# Edits to a minibinder against Fibrobacter protein AbiQ

Target, protein AbiQ from Fibrobacter: MKEIKTVVLTKDFYERHKDHKEILSNKDGRPYLTLVIEHKDKMFAIPFRTNLKHKFAFYFYSSERKKGDGKGRPGIDYTKAVIIQESDVERNSAIDKKEWLELKKNINTIIREFEEYVKAFKHSLENGDFGVRPVFKFSALQYFIQEIKDF

Starting binder: MSELEKFIEKFLSRKEKKILEYHLSRIDDPDFYFDGVYQIILKIGKSNGLSSEEVDEIYRELQDDDYYDSNEMLFEIIKLIRKFRKRR

Here is the predicted structure of the unmutated complex.
């Protein structure tokens, strides 16, 4: 039984990762809201973003999307996922009801898409795509390679 | 001629315009849209003496900015490349 768990991470988490450029900064003192996904004893926190434009994300309000317009849309950015421990969770945090309903309806799709992204990221390390494709080059998963080795 | 087209004509070499044109043709595939954007920044930026770090910084800024369309994004790319070039 999978609950939708959305959390804010601790200041200590971001401090120990301060040199990891691709982990999203909580600039302006506001931490990112993240969706927690558990897989094989690892906890992933996947950030919500308001201005997403690339393919490796789950987009809210997909029926309202305009193709090729270059405008960012709100969603969950798989490329900025981090691995956390329970002690990295500061608190649960509420989200907009419409977004919550979309998460609940699509959580299995989100899990599957995220798993596909992690596998694609791992493959990019072997085939050279990591060095040239921005969806892998700017991934936060580069700081968790040992943790995703068996993914 | 649009403001963007006049800007491109004034500030890009013939070679840089061909790079832009090639990678813009790849932007039509939504799976590779930002691959094309990154290649535009990389190739034109390096042609203007930017380091790899400066290229990556421009890409990061574009991912956080709210642009209405691709023309606005291209305009900002060229402006940022020129800004970093002038810092030298």
């Amino acid at each position: 039984m999978k609950e939708i768990k959305t959390v804010v991470l601790t200041k200590d988490f971001y401090e120990r990762h301060k040199d990891h450029k691709e982990i999203l900064s909580n600039k302006d003192g506001r931490p990112y809201l993240t969706l927690v996904i558990e897989h094989k004893d690892k906890m992933f926190a996947i950030p919500f973003r308001t201005n997403l434009k690339h393919k490796f994300a789950f987009y809210f309000y997909s029926s309202e999307r305009k193709k090729g317009d270059g405008k960012g849309r709100p969603g969950i950015d798989y490329t900025k996922a981090v691995i956390i421990q329970e002690s990295d969770v500061e608190r649960n945090s509420a989200i907009d009801k419409k977004e919550w309903l979309e998460l609940k309806k699509n959580i299995n799709t989100i899990i599957r898409e995220f798993e596909e992204y992690v596998k694609a990221f791992k493959h990019s390390l072997e085939n050279g795509d990591f060095g040239v494709r921005p969806v892998f080059k700017f991934s936060a998963l580069q700081y968790f390679i040992q943790e995703i080795k068996d993914f | 001629m649009s403001e963007l087209e006049k800007f491109i004509e004034k500030f890009l070499s013939r070679k840089e315009k061909k790079i832009l044109e090639y990678h813009l043709s790849r932007i039509d595939d939504p799976d590779f849209y930002f691959d094309g954007v990154y290649q535009i920044i990389l190739k034109i930026g390096k042609s203007n003496g930017l380091s790899s770090e400066e290229v990556d910084e421009i890409y990061r800024e574009l991912q956080d900015d709210d642009y209405y369309d691709s023309n606005e994004m291209l305009f900002e790319i060229i402006k940022l490349i020129r800004k970093f070039r002038k810092r030298r």

All structures and binding outcomes described here were computed predictions, and none was measured experimentally.

## Step 1: leucine 62 to glycine

Changing the binder's leucine 62 to glycine was predicted to impair binding severely. Leu62, in the fourth helix, had only grazed the target's Lys53, yet with glycine the binder could not be placed with confidence. Glycine removes a hydrophobic side chain and loosens helices, so the damage may have been to the binder's own fold. The starting design remained the running best.

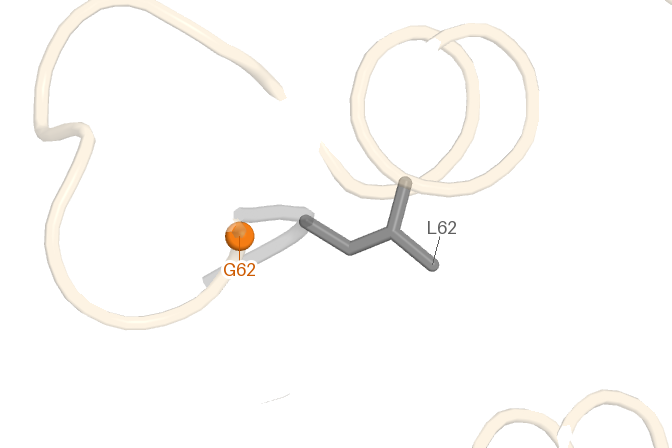
Leucine 62 to glycine, with the old side chain in gray and the new residue in orange; target residues, blue in these close-ups, are too distant to appear here. In every panel, a dashed line is a polar contact in that particular model; the text goes by what most predictions agree on, which may be fewer bonds.

## Step 2: aspartate 28 to tyrosine

Replacing aspartate 28 with tyrosine was predicted to impair binding, and the edit was dropped. Neither side chain at this binder loop position held a steady contact with the target, so the contacts did not explain the loss.

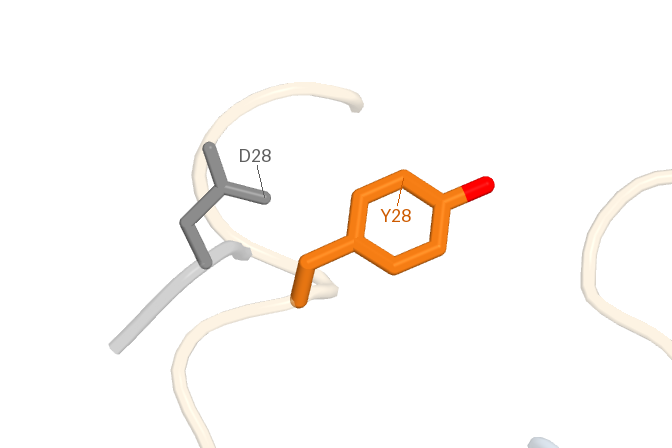
Aspartate 28 to tyrosine, with no target residue near enough to be drawn.

## Step 3: methionine 73 to glutamine

The edit of methionine 73 to glutamine was predicted to impair binding sharply and was discarded. Met73, in the binder's fifth helix, had no consistent target contact in the starting design, but the glutamine variant yielded no reliable binding arrangement. A polar amide may have disturbed hydrophobic packing that supported the binding face.

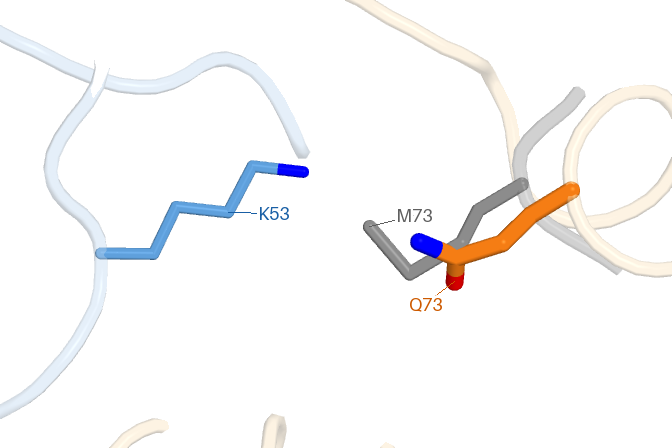
Methionine 73 to glutamine, beside the target's Lys53.

## Step 4: aspartate 35 to serine

With aspartate 35 changed to serine, the prediction was for impaired binding. Asp35, in the binder's third helix, had formed a salt bridge with the target's Arg133. Serine is shorter and uncharged, and the variant's position on the target became uncertain, suggesting that the charge pair helped anchor it. Aspartate was retained.

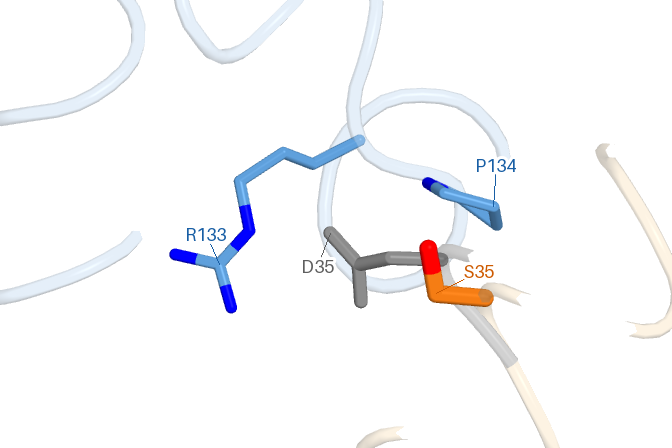
Aspartate 35 to serine, with the target's Arg133 and Pro134.

## Step 5: phenylalanine 34 to leucine

Substituting leucine at phenylalanine 34 was predicted to improve binding. From the binder's third helix, Phe34 had rested against the target's Lys53 and His54, whereas Leu34 kept only the His54 contact. Since the gain came despite a lost contact, the aromatic ring may have been too bulky for this spot. The Leu34 design became the running best.

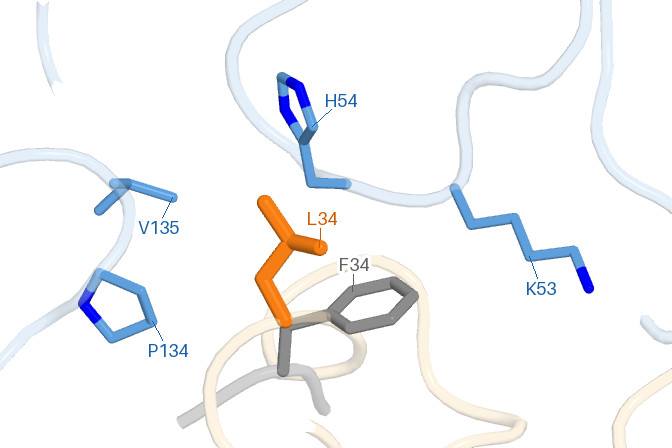
Phenylalanine 34 to leucine, among the target's Lys53, His54, Pro134 and Val135.

## Step 6: proline 30 to leucine

Changing proline 30 to leucine left predicted binding about the same. Pro30, in a binder loop, had skimmed the target's Lys53, His54 and Lys55. Leu30 packed against Lys53, His54 and Tyr59 of the target, and the binder's Tyr67 gained a backbone hydrogen bond to the target's Asn51. Losing proline's rigidity may have offset the added contact, and the edit was not kept.

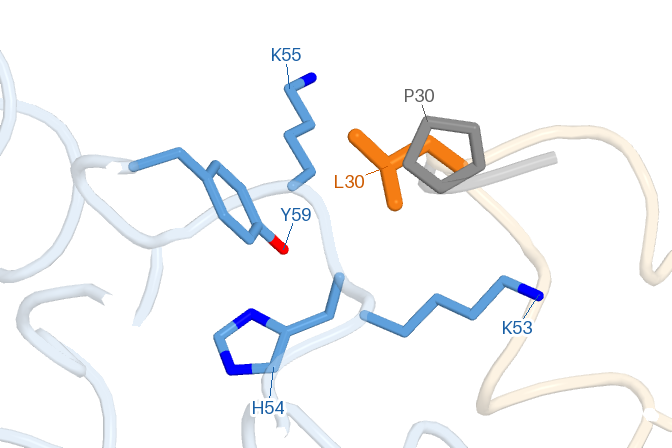
Proline 30 to leucine, with the target's Lys53, His54, Lys55 and Tyr59.

## Step 7: leucine 34 to valine

Shortening leucine 34 to valine was predicted to improve binding. Where Leu34 had met only the target's His54, Val34 nestled against Lys53, His54 and Pro134. Together with step 5, this suggested a tight space in which a compact hydrophobic side chain let the helix sit against both stretches of the target. This design took over as the running best.

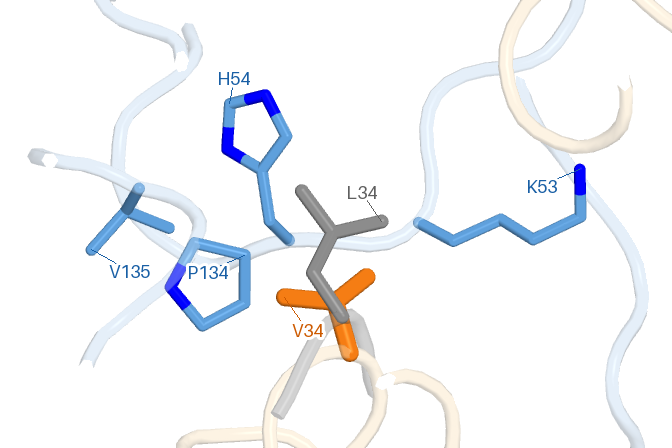
Leucine 34 to valine, among the target's Lys53, His54, Pro134 and Val135.

## Step 8: arginine 87 to glutamine

Exchanging arginine 87 for glutamine made no appreciable difference to predicted binding. The position lay at the end of the binder's fifth helix, and neither residue engaged the target consistently, so its charge appeared unimportant. The running best kept arginine.

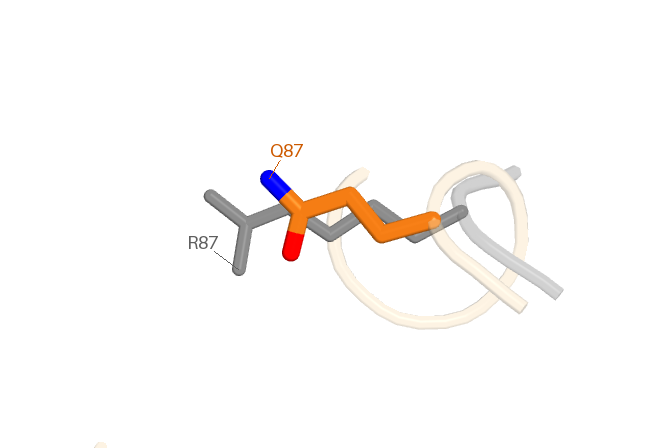
Arginine 87 to glutamine, with no target residue within drawing range.

## Step 9: aspartate 35 to serine, with Val34

Changing aspartate 35 to serine, this time in the Val34 design, was predicted to impair binding. Asp35 had paired with the target's Arg133 and lain against Pro134, while Ser35 merely brushed Pro134. The binder's Phe32 also lost its contact with Arg133. A loss in both backgrounds strengthened the inference that the acidic side chain mattered, and aspartate stayed.

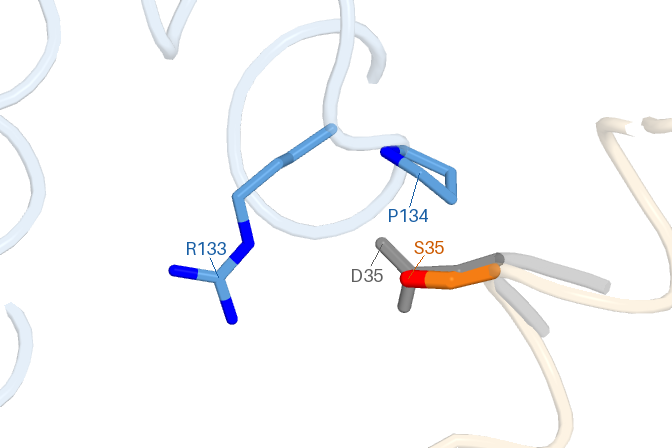
Aspartate 35 to serine, shown with the target's Arg133 and Pro134.

## Step 10: aspartate 28 to asparagine

Converting aspartate 28 to asparagine was predicted to leave binding essentially unchanged, and the edit was set aside. In the running best, Asp28 lay against the target's Lys67, whereas Asn28 only grazed Gly68. The negative charge thus seemed dispensable, hinting that tyrosine's bulk or shape had caused the loss in step 2.

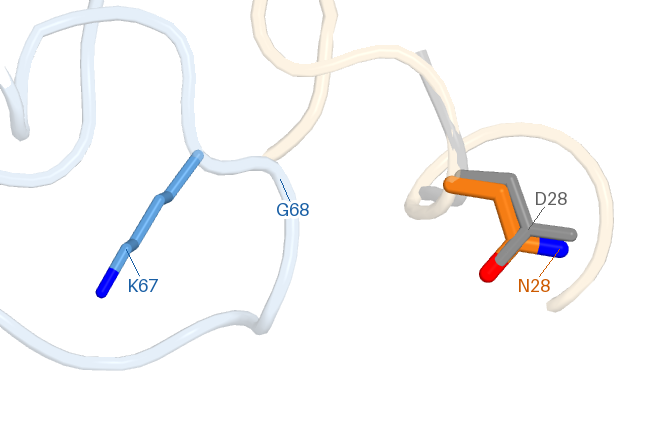
Aspartate 28 to asparagine, near the target's Lys67 and Gly68.

## Step 11: aspartate 56 to glutamate

Lengthening aspartate 56 to glutamate had little effect on predicted binding. From the binder's fourth helix, both acids formed a salt bridge with the target's Lys137 and touched Phe138. Glu56 also packed along Lys137, and the binder's Asp66 gained a hydrogen bond to the target's Asn51. The flexible lysine could apparently accommodate either length, and Asp56 was retained.

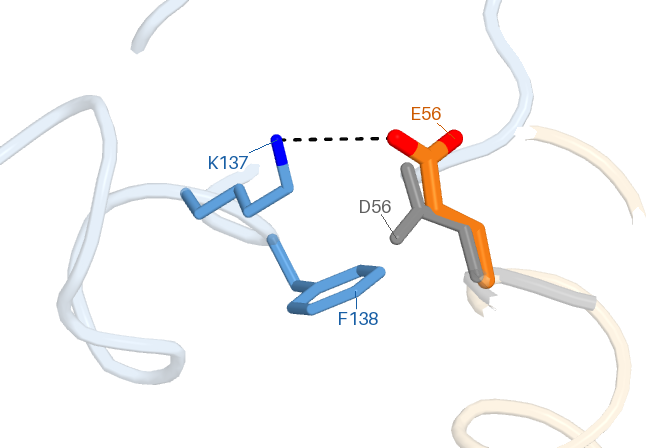
Aspartate 56 to glutamate, with the target's Lys137 and Phe138.

## Step 12: phenylalanine 32 to tyrosine

Predicted binding held roughly level when phenylalanine 32 became tyrosine. Phe32, in a binder loop, had leaned on the target's Arg133, but Tyr32 found no lasting contact, and the binder's Val34 lost touch with the target's Pro134. Neither contact therefore appeared essential. The edit was not carried forward.

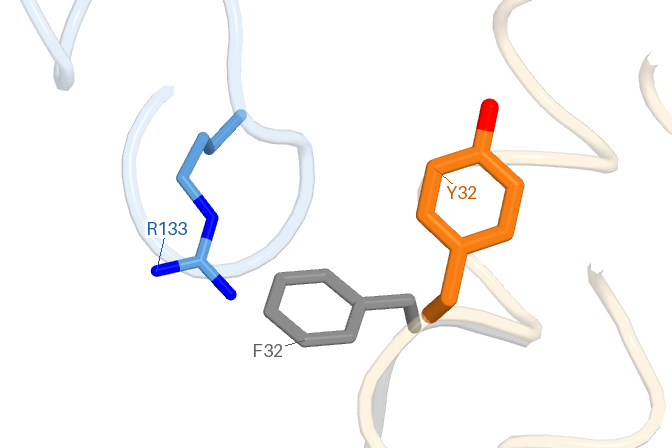
Phenylalanine 32 to tyrosine, beside the target's Arg133.

## Step 13: lysine 15 to glutamate

Reversing a charge, lysine 15 to glutamate, was predicted neither to improve nor to impair binding appreciably. Neither residue made steady contact with the target from the binder's second helix. Negative charge away from the interface seemed to offer nothing here, and lysine stayed.

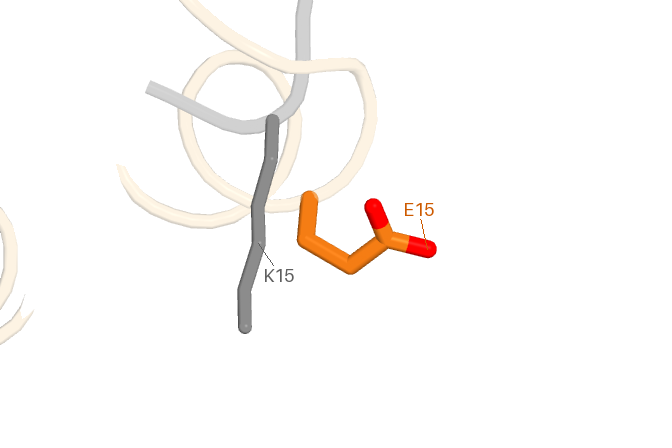
Lysine 15 to glutamate, with no target residue close enough to show.

## Step 14: tyrosine 38 to tryptophan

Enlarging tyrosine 38 to tryptophan gave about the same predicted binding. Tyr38, in the binder's third helix, had packed against the target's Pro134 and Phe138 and hydrogen-bonded to Lys137. Trp38 kept that packing and replaced the hydrogen bond with packing on Lys137, while the binder's Asp64 gained a backbone hydrogen bond to the target's Lys27. Either aromatic seemed to cover the patch adequately, and tyrosine was kept.

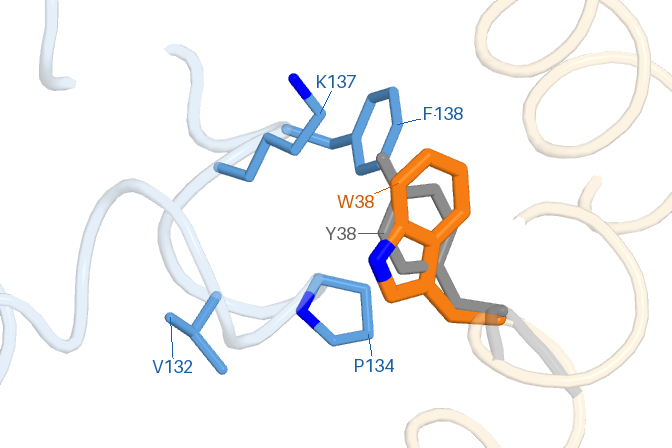
Tyrosine 38 to tryptophan, with the target's Val132, Pro134, Lys137 and Phe138.

## Step 15: tyrosine 68 to serine

Trimming tyrosine 68 to serine scarcely altered predicted binding. The ring of Tyr68, in a binder loop, had rested on the target's Lys71, which Ser68 hardly reached. Packing against this loop lysine apparently contributed little. The running best was unchanged.

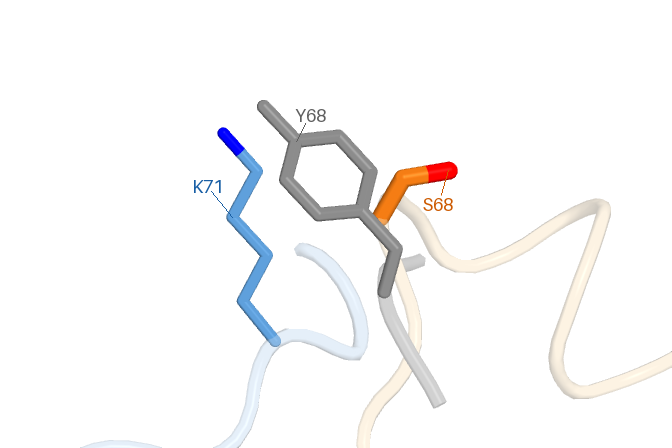
Tyrosine 68 to serine, next to the target's Lys71.

## Step 16: aspartate 66 to asparagine

The edit of aspartate 66 to asparagine was predicted to be about neutral for binding. Asp66, in the same binder loop, had lightly touched the target's Asn51. Asn66 packed against it and hydrogen-bonded to the backbone of the target's Gly72, as its amide allows, while the binder's Gln63 gained a backbone hydrogen bond to the target's Lys53. These bonds may simply have replaced bonds to water, and the edit was not adopted.

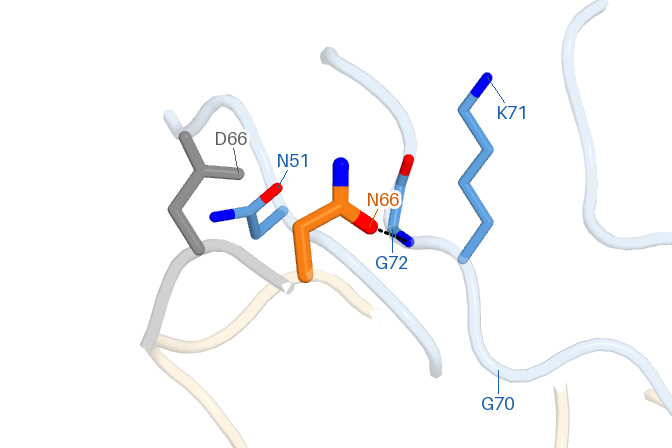
Aspartate 66 to asparagine, with the target's Asn51, Gly70, Lys71 and Gly72.

## Step 17: serine 70 to threonine

Changing serine 70 to threonine was predicted to improve binding. Ser70, in the binder's fifth helix, had brushed the target's Gly68, and Thr70 extended this light contact to Asp69 and Gly70. The added methyl group may have fitted the glycine-rich loop better, although such faint contacts explained the gain only weakly. The Thr70 design became the running best.

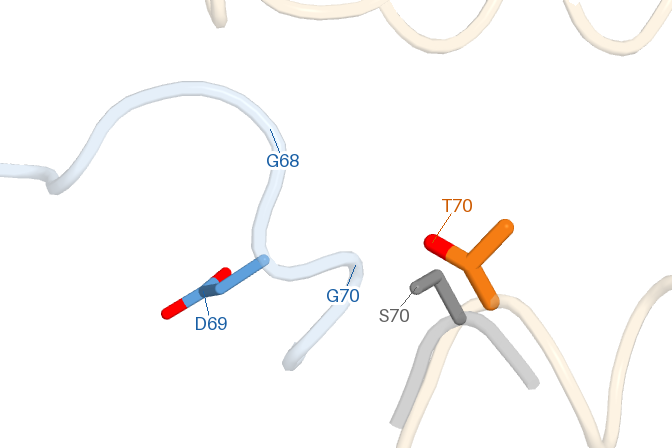
Serine 70 to threonine, beside the target's Gly68, Asp69 and Gly70.

## The final design

Best design overall: MSELEKFIEKFLSRKEKKILEYHLSRIDDPDFYVDGVYQIILKIGKSNGLSSEEVDEIYRELQDDDYYDTNEMLFEIIKLIRKFRKRR

This design carried phenylalanine 34 to valine, reached by way of leucine, and serine 70 to threonine. It was predicted to bind far better than the starting design, and its interface was modelled with confidence.

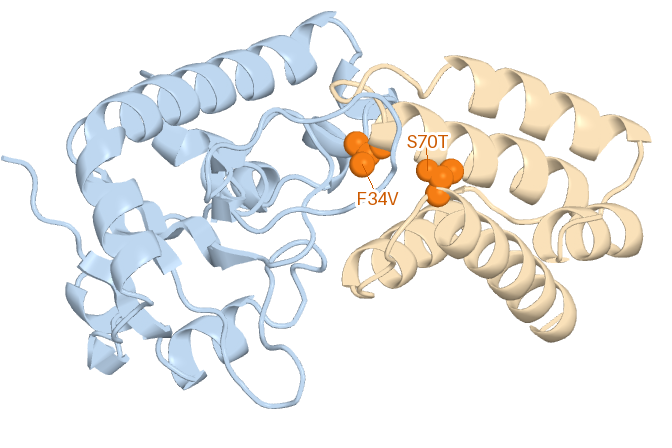
The whole final complex, with the target in pale blue, the binder in pale orange and the side chains that differ from the start as orange spheres.

## What the predictions favored against AbiQ

The predictions favored a binder that met the target's helical stretch from Arg133 to Phe138 with acids and aromatic rings. The binder's Asp35 paired with Arg133, and serine there impaired predicted binding in both backgrounds. Binder position 56 paired with Lys137 as either aspartate or glutamate, and position 38 covered Pro134 and Phe138 as either tyrosine or tryptophan. The binder's Tyr59 shared that patch, and its Arg60 formed a salt bridge with the target's Glu22 despite lying near the like-charged Lys21, but neither binder residue was varied.

Toward the target's loops, the clearest preference was for a compact hydrophobic side chain at binder position 34, against Lys53, His54 and Pro134, where valine outperformed leucine and leucine outperformed phenylalanine. Threonine was favored over serine at binder position 70. In the final model, the binder's Asp31 also paired with the target's Arg65, and its Gln63, Asp65 and Tyr67 made backbone hydrogen bonds along the target's Arg49 to Lys53 stretch.

The predictions argued against glycine in place of the binder's Leu62, glutamine in place of its Met73 and tyrosine at its position 28. Leu62 and Met73 had little direct contact at the start and may have served as structural supports, with Met73 also packing against the target's Lys53 in the final model. Extra contacts from binder positions 30 and 66, and charge changes at positions 15 and 87, brought no predicted gain.